# Substitutions in a nanobody directed at a DUF5615 domain-containing protein

The nanobody covered an acidic helix face, a neighbouring proline-containing loop and part of a strand on its target, a DUF5615 domain-containing protein from a Sphingobacteriaceae bacterium. All structures and outcomes described here were computed, and none was measured in an experiment.

Target sequence: MKFLVDAQLTDLICEVLHKRNHDAIHVKQLPEGDATPDKTIIEVANAENRIVVTKDSDFYYSHIAKGKPNKLLLITTGNIKNNQLLSLLRAYIKFIEVLFRDHNFIELNANGIATRESLI

Starting nanobody: QVQLVESGGGLVQAGGSLRLSCAASGIDISDLWTAWYRQDPGKQRALVARINTDGSITYDDSVKGRFTISRDNAKNTVHLQMNSLKPEDTAVYYCNAWDHSRGENYWGQGTQVTVSS

A model of the two together, with the target as the first chain:
């Protein structure tokens, strides 16, 4: 699968994804780097068929309201350390892969994986 | 060695036109996202126009209808036709090529555009 990891998340997420044979880039690798607007993040992700990985609920509201980005992994773990987040991602990545076959939105929280349907 | 070289900048009166050119060497731009960015003093670079590998084009709203981005894959060049120029268009303009598969950026040195009232 292909991923685009938002600036608020550690770029070490890309290493976890690469180790599992996924294509992952971090927003800092885009031409505008960490200053990349949300509109551009969505445009790049949709054009490249990348799952947006973010903590920012604005992406969730845009996904629900407009279907943009097309695919979203929302991190709602709260205030946890990067090592804890990486461990959680390693634990669930295979389930996340399976779920994205049939879903466009996956939530990863402290208790595991959830999916939600969009009414739009 | 990858190089992007901009040309065509200069001083022009408001309402005038300029054509910016970007010559690429050491890389084939037909496989890349290519763009023009501008930089105002004390600000970060901002997108002006982008063309991706399939020919899809994005313009910043402030230039829509006045500027046209184009790519000549045979000459390995990117152009920005700038019409109906305004003093607000005064900036350093940069050519960018972005390798979406590797997450790598290539930048030119920039060309100054100055629009006088």
């Amino acid at each position: 699968m292909k991923f685009l990891v938002d600036a608020q998340l550690t770029d070490l997420i890309c290493e976890v994804l690469h180790k599992r044979n996924h294509d992952a880039i971090h927003v800092k690798q885009l031409p505008e780097g960490d200053a990349t607007p949300d509109k551009t993040i969505i445009e790049v992700a949709n054009a490249e068929n990348r799952i947006v990985v973010t903590k920012d609920s604005d992406f969730y509201y845009s996904h629900i309201a407009k279907g943009k980005p097309n695919k979203l992994l929302l991190i709602t773990t709260g205030n946890i350390k990067n090592n804890q987040l990486l461990s959680l991602l390693r634990a669930y990545i295979k389930f996340i892969e399976v779920l994205f076959r049939d879903h466009n939105f996956i939530e990863l929280n402290a208790n595991g994986i959830a999916t939600r349907e969009s009414l739009i | 060695q990858v190089q992007l070289v901009e040309s065509g900048g200069g001083l022009v009166q408001a309402g005038g036109s300029l054509r910016l050119s970007c010559a690429a060497s050491g890389i084939d731009i037909s496989d890349l996202w290519t763009a023009w960015y501008r930089q105002d003093p004390g600000k970060q670079r901002a997108l002006v126009a982008r063309i991706n590998t399939d020919g899809s084009i994005t313009y910043d709203d402030s230039v829509k209808g006045r500027f046209t981005i184009s790519r000549d894959n045979a000459k390995n060049t990117v152009h920005l036709q700038m019409n109906s120029l305004k003093p607000e268009d005064t900036a350093v303009y940069y050519c960018n090529a972005w390798d979406h598969s590797r997450g790598e950026n290539y930048w030119g040195q920039g060309t100054q555009v100055t629009v006088s009232s």

Residues were numbered sequentially along each chain, without an antibody numbering scheme. Binder W33 (CDR1) lay against V44, A47 and E48 of the target helix, while binder R50 and T58 (CDR2) engaged target E43. Target P31 was surrounded by the binder's framework residues Y37 and W107 and its CDR3 residues N96, W98 and N105. Each variant was compared with the best design at that point, termed the parent sequence. All substitutions were in the binder.

## 1. H100→N and N105→D

In CDR3, H100 rested against target E48 and hydrogen-bonded through its backbone to target R50. N105 touched target P31 and hydrogen-bonded to the backbone of target Q29. The variant ranked far worse and could not be placed reliably on the target, leaving the role of each substitution unresolved.

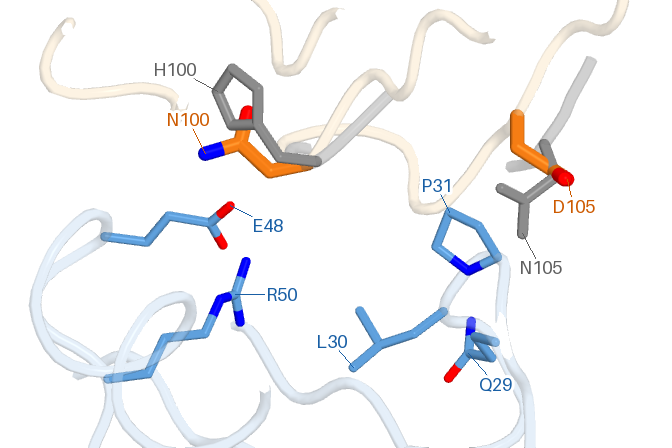
H100→N and N105→D near target Q29, P31, E48 and R50, with old side chains in gray, new ones in orange and target residues in blue. Here and below, any dashes link polar atoms that lie close in one sampled model; only those that persist from model to model count as bonds in the text.

## 2. R50→W, W98→F and N105→W

Binder R50 formed a salt bridge with target E43. W98 spanned target I25, L30, P31 and V44 and, like N105, hydrogen-bonded to the target Q29 backbone. Together the substitutions were predicted to be strongly deleterious. No dependable binding geometry emerged, possibly because the new side chains could supply neither the salt bridge nor the indole hydrogen bond of W98.

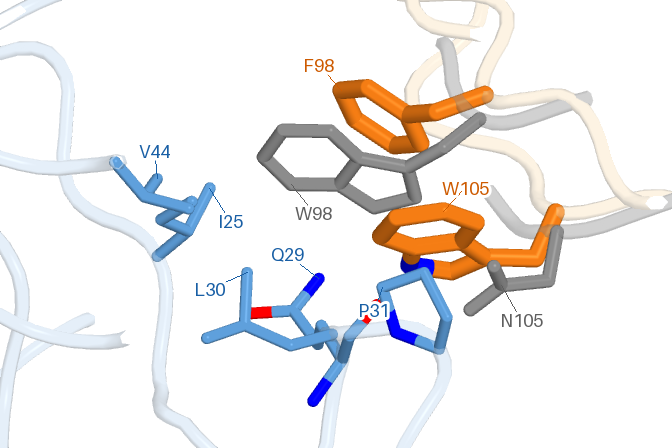
W98→F and N105→W, overlaid on the parent pose, with target I25, Q29, P31 and V44.

## 3. T58→N, G103→N and N105→L

T58 touched and hydrogen-bonded to target E43, G103 grazed target I25 and Q29, and N105 engaged target Q29 and P31. This combination was expected to reduce affinity sharply. The modelled complex was too uncertain to reveal a cause.

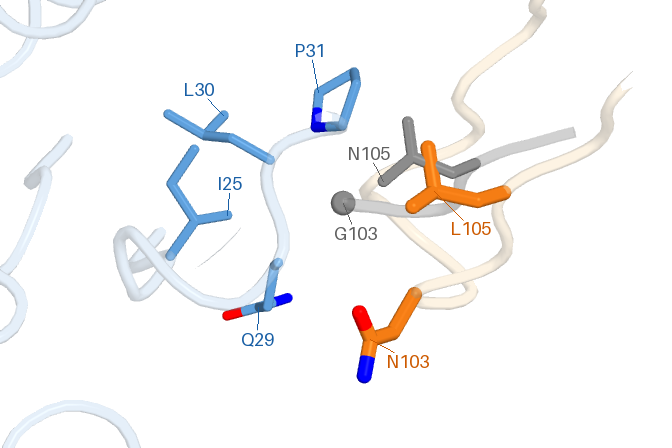
N105→L and G103→N beside target I25, Q29, L30 and P31.

## 4. R102→K and G103→A

Both CDR3 residues lay at the edge of the interface, R102 brushing target Q29 and G103 brushing target I25 and Q29. The pair was predicted to be neutral and was not retained.

A103 settled against target Q29, whereas K102 had no persistent contact. Elsewhere, binder T53, D54 and W98 gained contact with target E48, A47 and Q29, respectively, while T58 lost its packing against target E43 and W98 against target V44. These gains and losses may have cancelled.

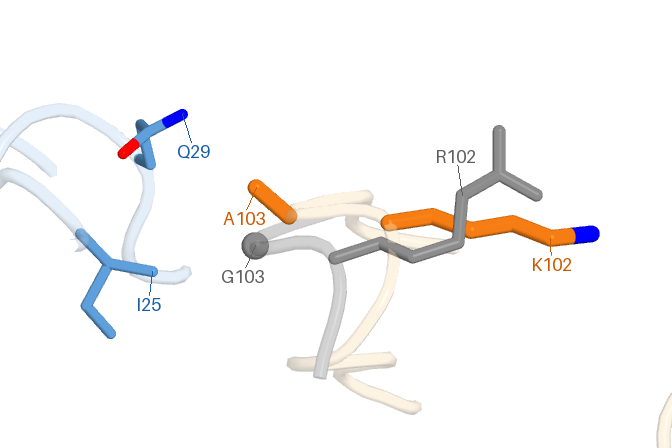
G103→A and R102→K next to target I25 and Q29.

## 5. W98→R and N105→E

W98 covered the nonpolar patch of target I25, L30, P31 and V44, with N105 alongside at target Q29 and P31. The variant ranked far below the parent sequence. It had no reliable pose, plausibly because charged side chains are costly to bury against a hydrophobic surface.

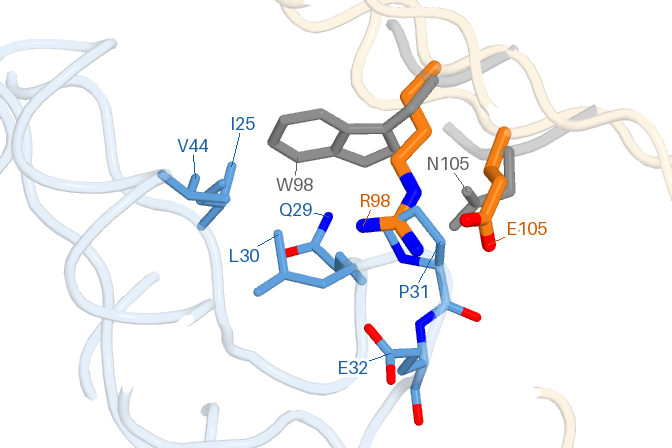
W98→R and N105→E, overlaid on the parent pose, with target I25, Q29, P31, E32 and V44.

## 6. D54→G and T58→R

In CDR2, D54 made no lasting target contact, and T58 hydrogen-bonded to target E43. The substitutions were predicted to be beneficial, and both entered the parent sequence.

R58 lay against target E43 and formed a salt bridge with it, despite the nearby positive charge of target K39. G54 made no stable contact. The salt bridge may have contributed, but so may the removal of a negative charge near an acidic helix, or the backbone freedom of glycine.

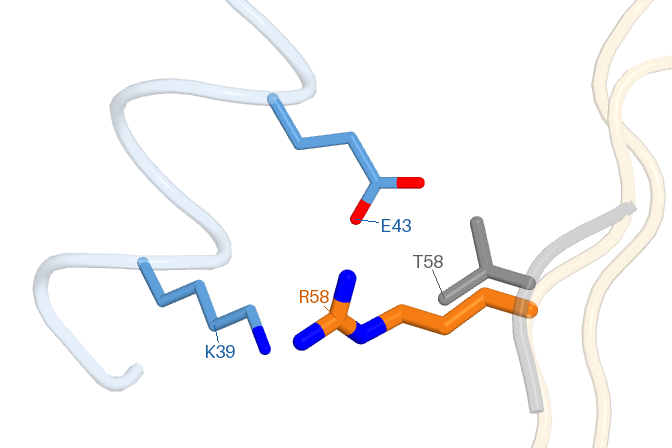
T58→R with target K39 and E43.

## 7. N96→S and N105→F

Both asparagines contacted target P31, and N105 also hydrogen-bonded to the target Q29 backbone. Replacing them was expected to hurt considerably. No trustworthy pose was obtained, so disturbed packing around the proline remained only a possible explanation.

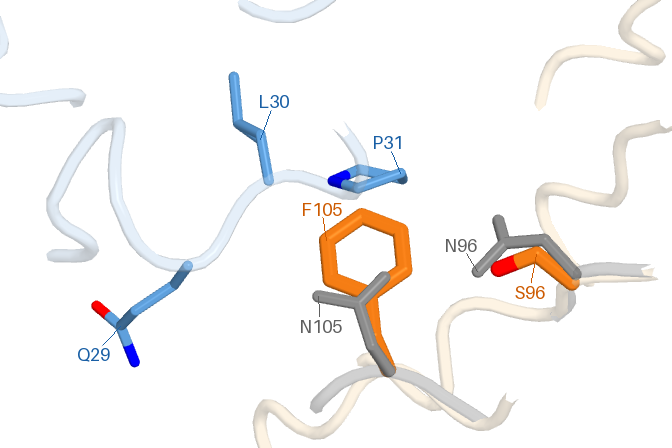
N105→F and N96→S, overlaid on the parent pose, with target Q29, L30 and P31.

## 8. R50→K, R58→N and S101→L

Binder R50 and R58 each formed a salt bridge with target E43, while S101 only skimmed target D23 and R50. The variant ranked much worse, and its placement was uncertain. Weaker pairing with target E43 was a plausible cause, although the leucine could also have contributed.

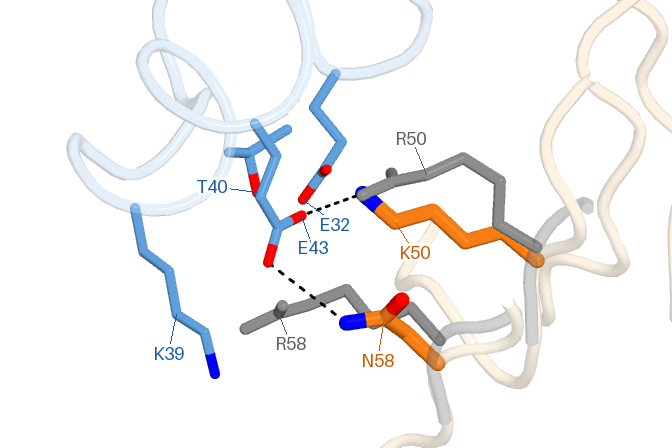
Binder R50→K and R58→N near target E32, K39, T40 and E43.

## 9. G103→D and N105→R

G103 made marginal contact with target I25 and Q29, and N105 sat against target P31 while bonding to the Q29 backbone. A large reduction in affinity was predicted. Without a well-defined complex, the result could not be traced to either new charge.

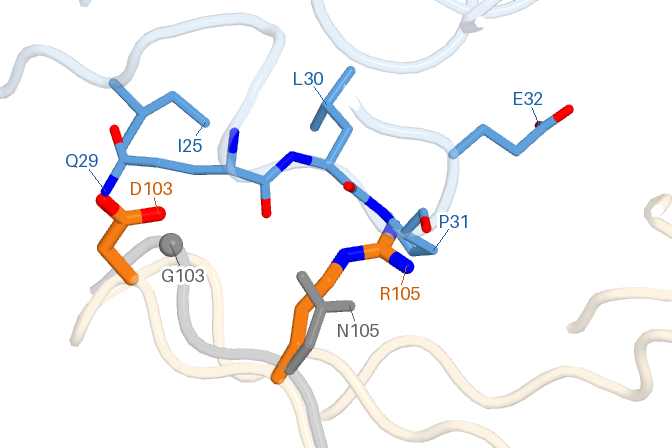
N105→R and G103→D, overlaid on the parent pose, with target I25, Q29, P31 and E32.

## 10. H100→S

In the parent sequence, H100 touched and hydrogen-bonded to target E48, and its backbone bonded to target R50. Serine ranked better and was carried forward.

S100 kept a hydrogen bond to target E48 but gave up the packing and the bond to target R50. This suggested that a small, neutral hydroxyl could satisfy the glutamate while fitting the site more easily than an imidazole ring.

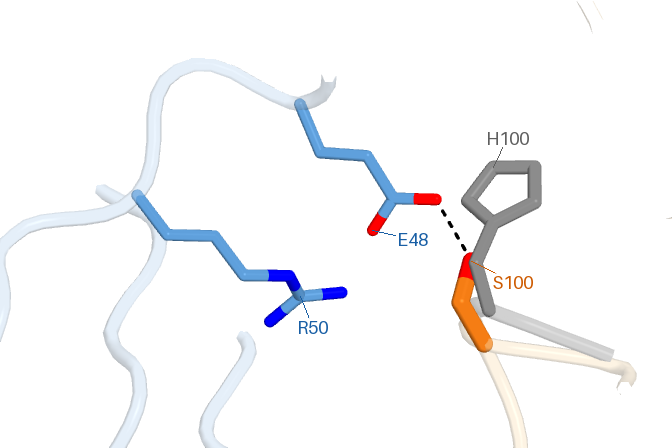
H100→S with target E48 and R50.

## 11. R58→T, R102→K and N105→S

R58 paired with target E43 close to target K39, R102 grazed target Q29, and N105 engaged target P31 and the Q29 backbone. The combination was expected to enhance affinity and became the parent sequence.

The restored T58 again touched and hydrogen-bonded to target E43, without placing a like charge near target K39. K102 made only glancing contact with target Q29, as did S105 with target L30 and P31. No single substitution could be credited, but both the salt bridge at 58 and the hydrogen bond at 105 appeared dispensable in this background.

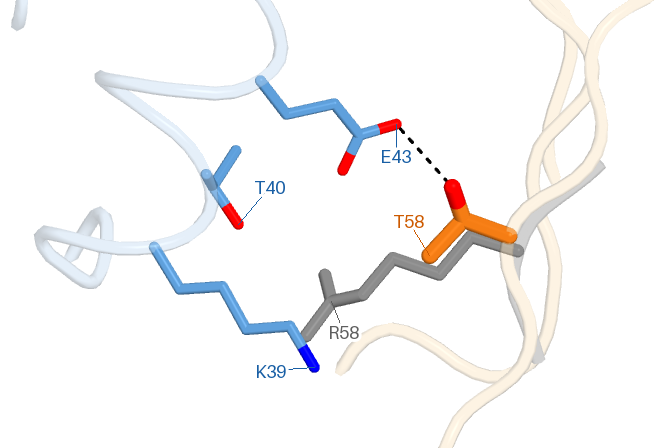
R58→T beside target K39, T40 and E43.

## 12. R50→K

Binder R50 formed a salt bridge with target E43. Lysine at this position was predicted to be strongly deleterious.

K50 preserved the salt bridge, but the surrounding contacts shifted. Binder W33 lost its packing against target A47 and E48 and its hydrogen bond to E48, and instead touched target P31 and T40. Binder T53 gained a hydrogen bond to target E48. The reach and flat guanidinium group of arginine may therefore have maintained an alignment with the helix that charge alone could not.

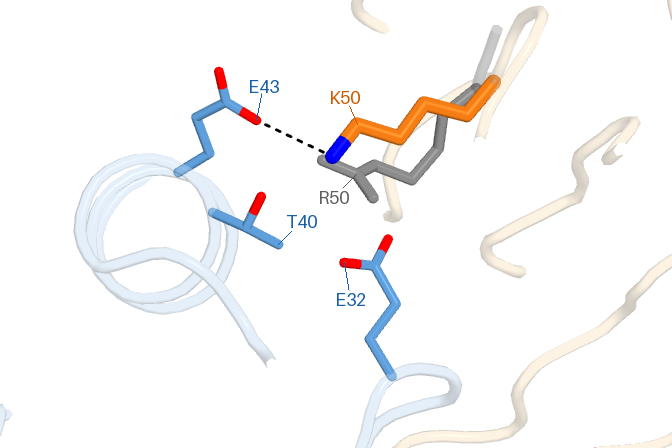
Binder R50→K with target E32, T40 and E43.

## 13. T58→I and S100→F

T58 and S100 hydrogen-bonded to target E43 and E48, respectively. This variant ranked far worse and yielded no credible pose. Each substitution replaced a hydroxyl with a nonpolar group, which probably suited the neighbouring carboxylates poorly.

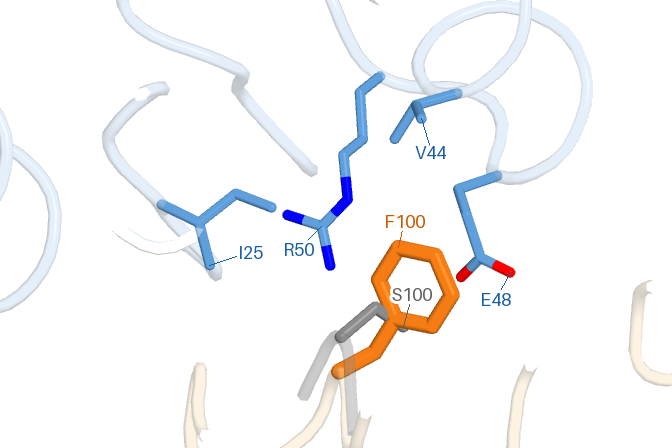
S100→F near target I25, V44, E48 and R50.

## 14. S100→E

S100 contacted the target through a hydrogen bond to E48. Glutamate in its place was expected to reduce affinity greatly.

E100 formed salt bridges with target K2 and R50, but it also lay against target E48 and close to target D23. Repulsion from these acidic residues likely outweighed the new charge pairs.

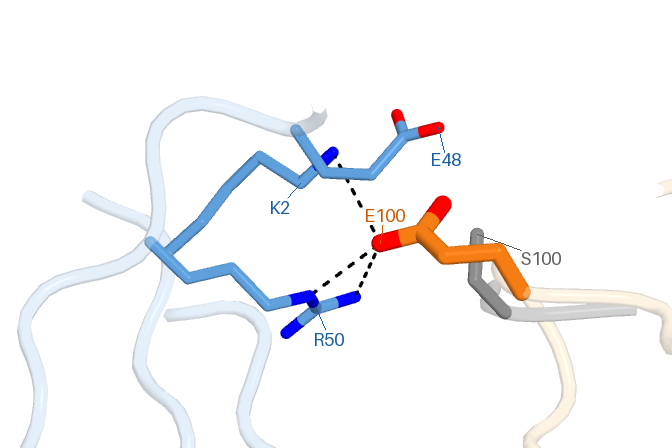
S100→E with target K2, E48 and R50.

## 15. R50→P and G103→E

Binder R50 paired with target E43, and G103 lightly touched target I25 and Q29. The prediction was strongly deleterious, with no reliable binding mode. Proline could not form the salt bridge and may have distorted the backbone, although its effect was not separated from that of E103.

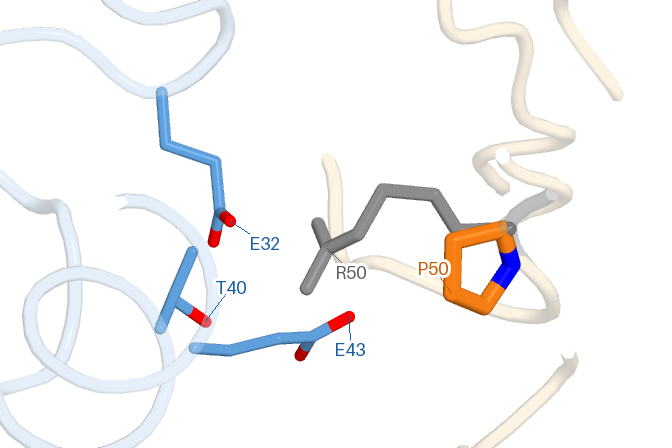
Binder R50→P, overlaid on the parent pose, with target E32, T40 and E43.

## 16. N52→W, W98→L and S100→D

N52 in CDR2 skimmed target A47, W98 covered the target's nonpolar patch, and S100 bonded to target E48. These changes were expected to hurt substantially. The pose was unresolved, but reduced coverage of the patch and an acidic side chain near target E48 were both possible causes.

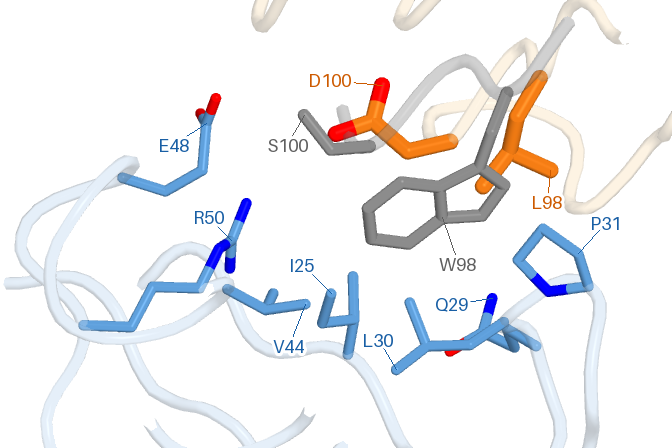
W98→L and S100→D among target I25, P31, V44, E48 and R50.

## 17. S101→G and G103→Y

In CDR3, S101 had no consistent target contact, and G103 just reached target I25 and Q29. The variant ranked much worse than the parent sequence.

Y103 lay against target I25 and Q29 and hydrogen-bonded to target D23, while G101 remained without a stable partner. These added contacts did not explain the outcome. Moving a glycine within the loop may have changed its preferred conformation.

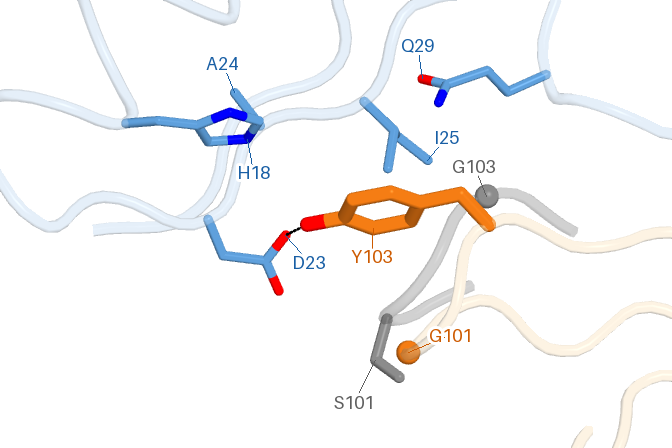
G103→Y and S101→G near target D23, I25 and Q29.

## 18. R50→N, W98→I and G103→N

Binder R50 paired with target E43, W98 covered the nonpolar patch and bonded to the target Q29 backbone, and G103 grazed target I25 and Q29. A large loss of affinity was expected. The variant could not be positioned with confidence, consistent with the loss of both the salt bridge and the indole ring.

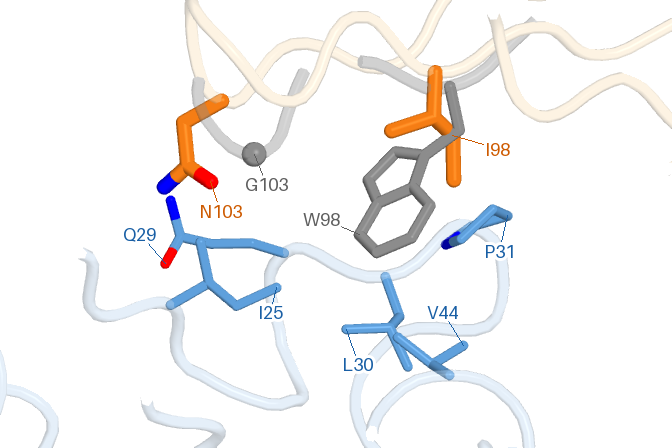
W98→I and G103→N, overlaid on the parent pose, with target I25, Q29, P31 and V44.

## The final design and the preferences of the target

Variant 11 was the best overall and ranked far better than the starting nanobody, with a confidently predicted interface. It carried D54→G, H100→S, R102→K and N105→S, with position 58 returned to threonine.

Final nanobody: QVQLVESGGGLVQAGGSLRLSCAASGIDISDLWTAWYRQDPGKQRALVARINTGGSITYDDSVKGRFTISRDNAKNTVHLQMNSLKPEDTAVYYCNAWDSSKGESYWGQGTQVTVSS

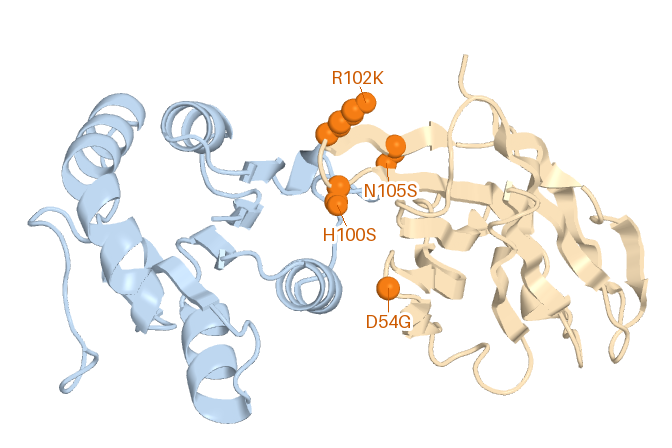
The final complex, with the target in pale blue, the binder in pale orange and the side chains that differ from the start as orange spheres.

The predictions favored a binder that covered the target's nonpolar surface with aromatic side chains. W98 bridged target I25, L30, P31 and V44, W33 lay along the helix, and Y37, N96 and W107 enclosed target P31. Every variant lacking W98 ranked far worse, although each carried other substitutions. The roles of W33, Y37 and W107 were inferred from contacts alone.

At the acidic helix, the favored binder residues were arginine at 50 and threonine at 58 for target E43, and a small, neutral hydrogen-bond donor, serine, at 100 for target E48. Arginine was also accommodated at 58. Beside the target loop, the better-ranked designs had glycine or alanine at binder position 103 and serine or asparagine at 105, although these positions were varied only in combinations.

The clearest changes to avoid, each tested alone, were lysine at binder position 50 and glutamate at 100. Variants with bulky or charged residues at 103 or 105 were also disfavored. Overall, the predictions favored an intact aromatic core and binder R50, with small side chains at 100, 103 and 105, over additional contacts at the rim.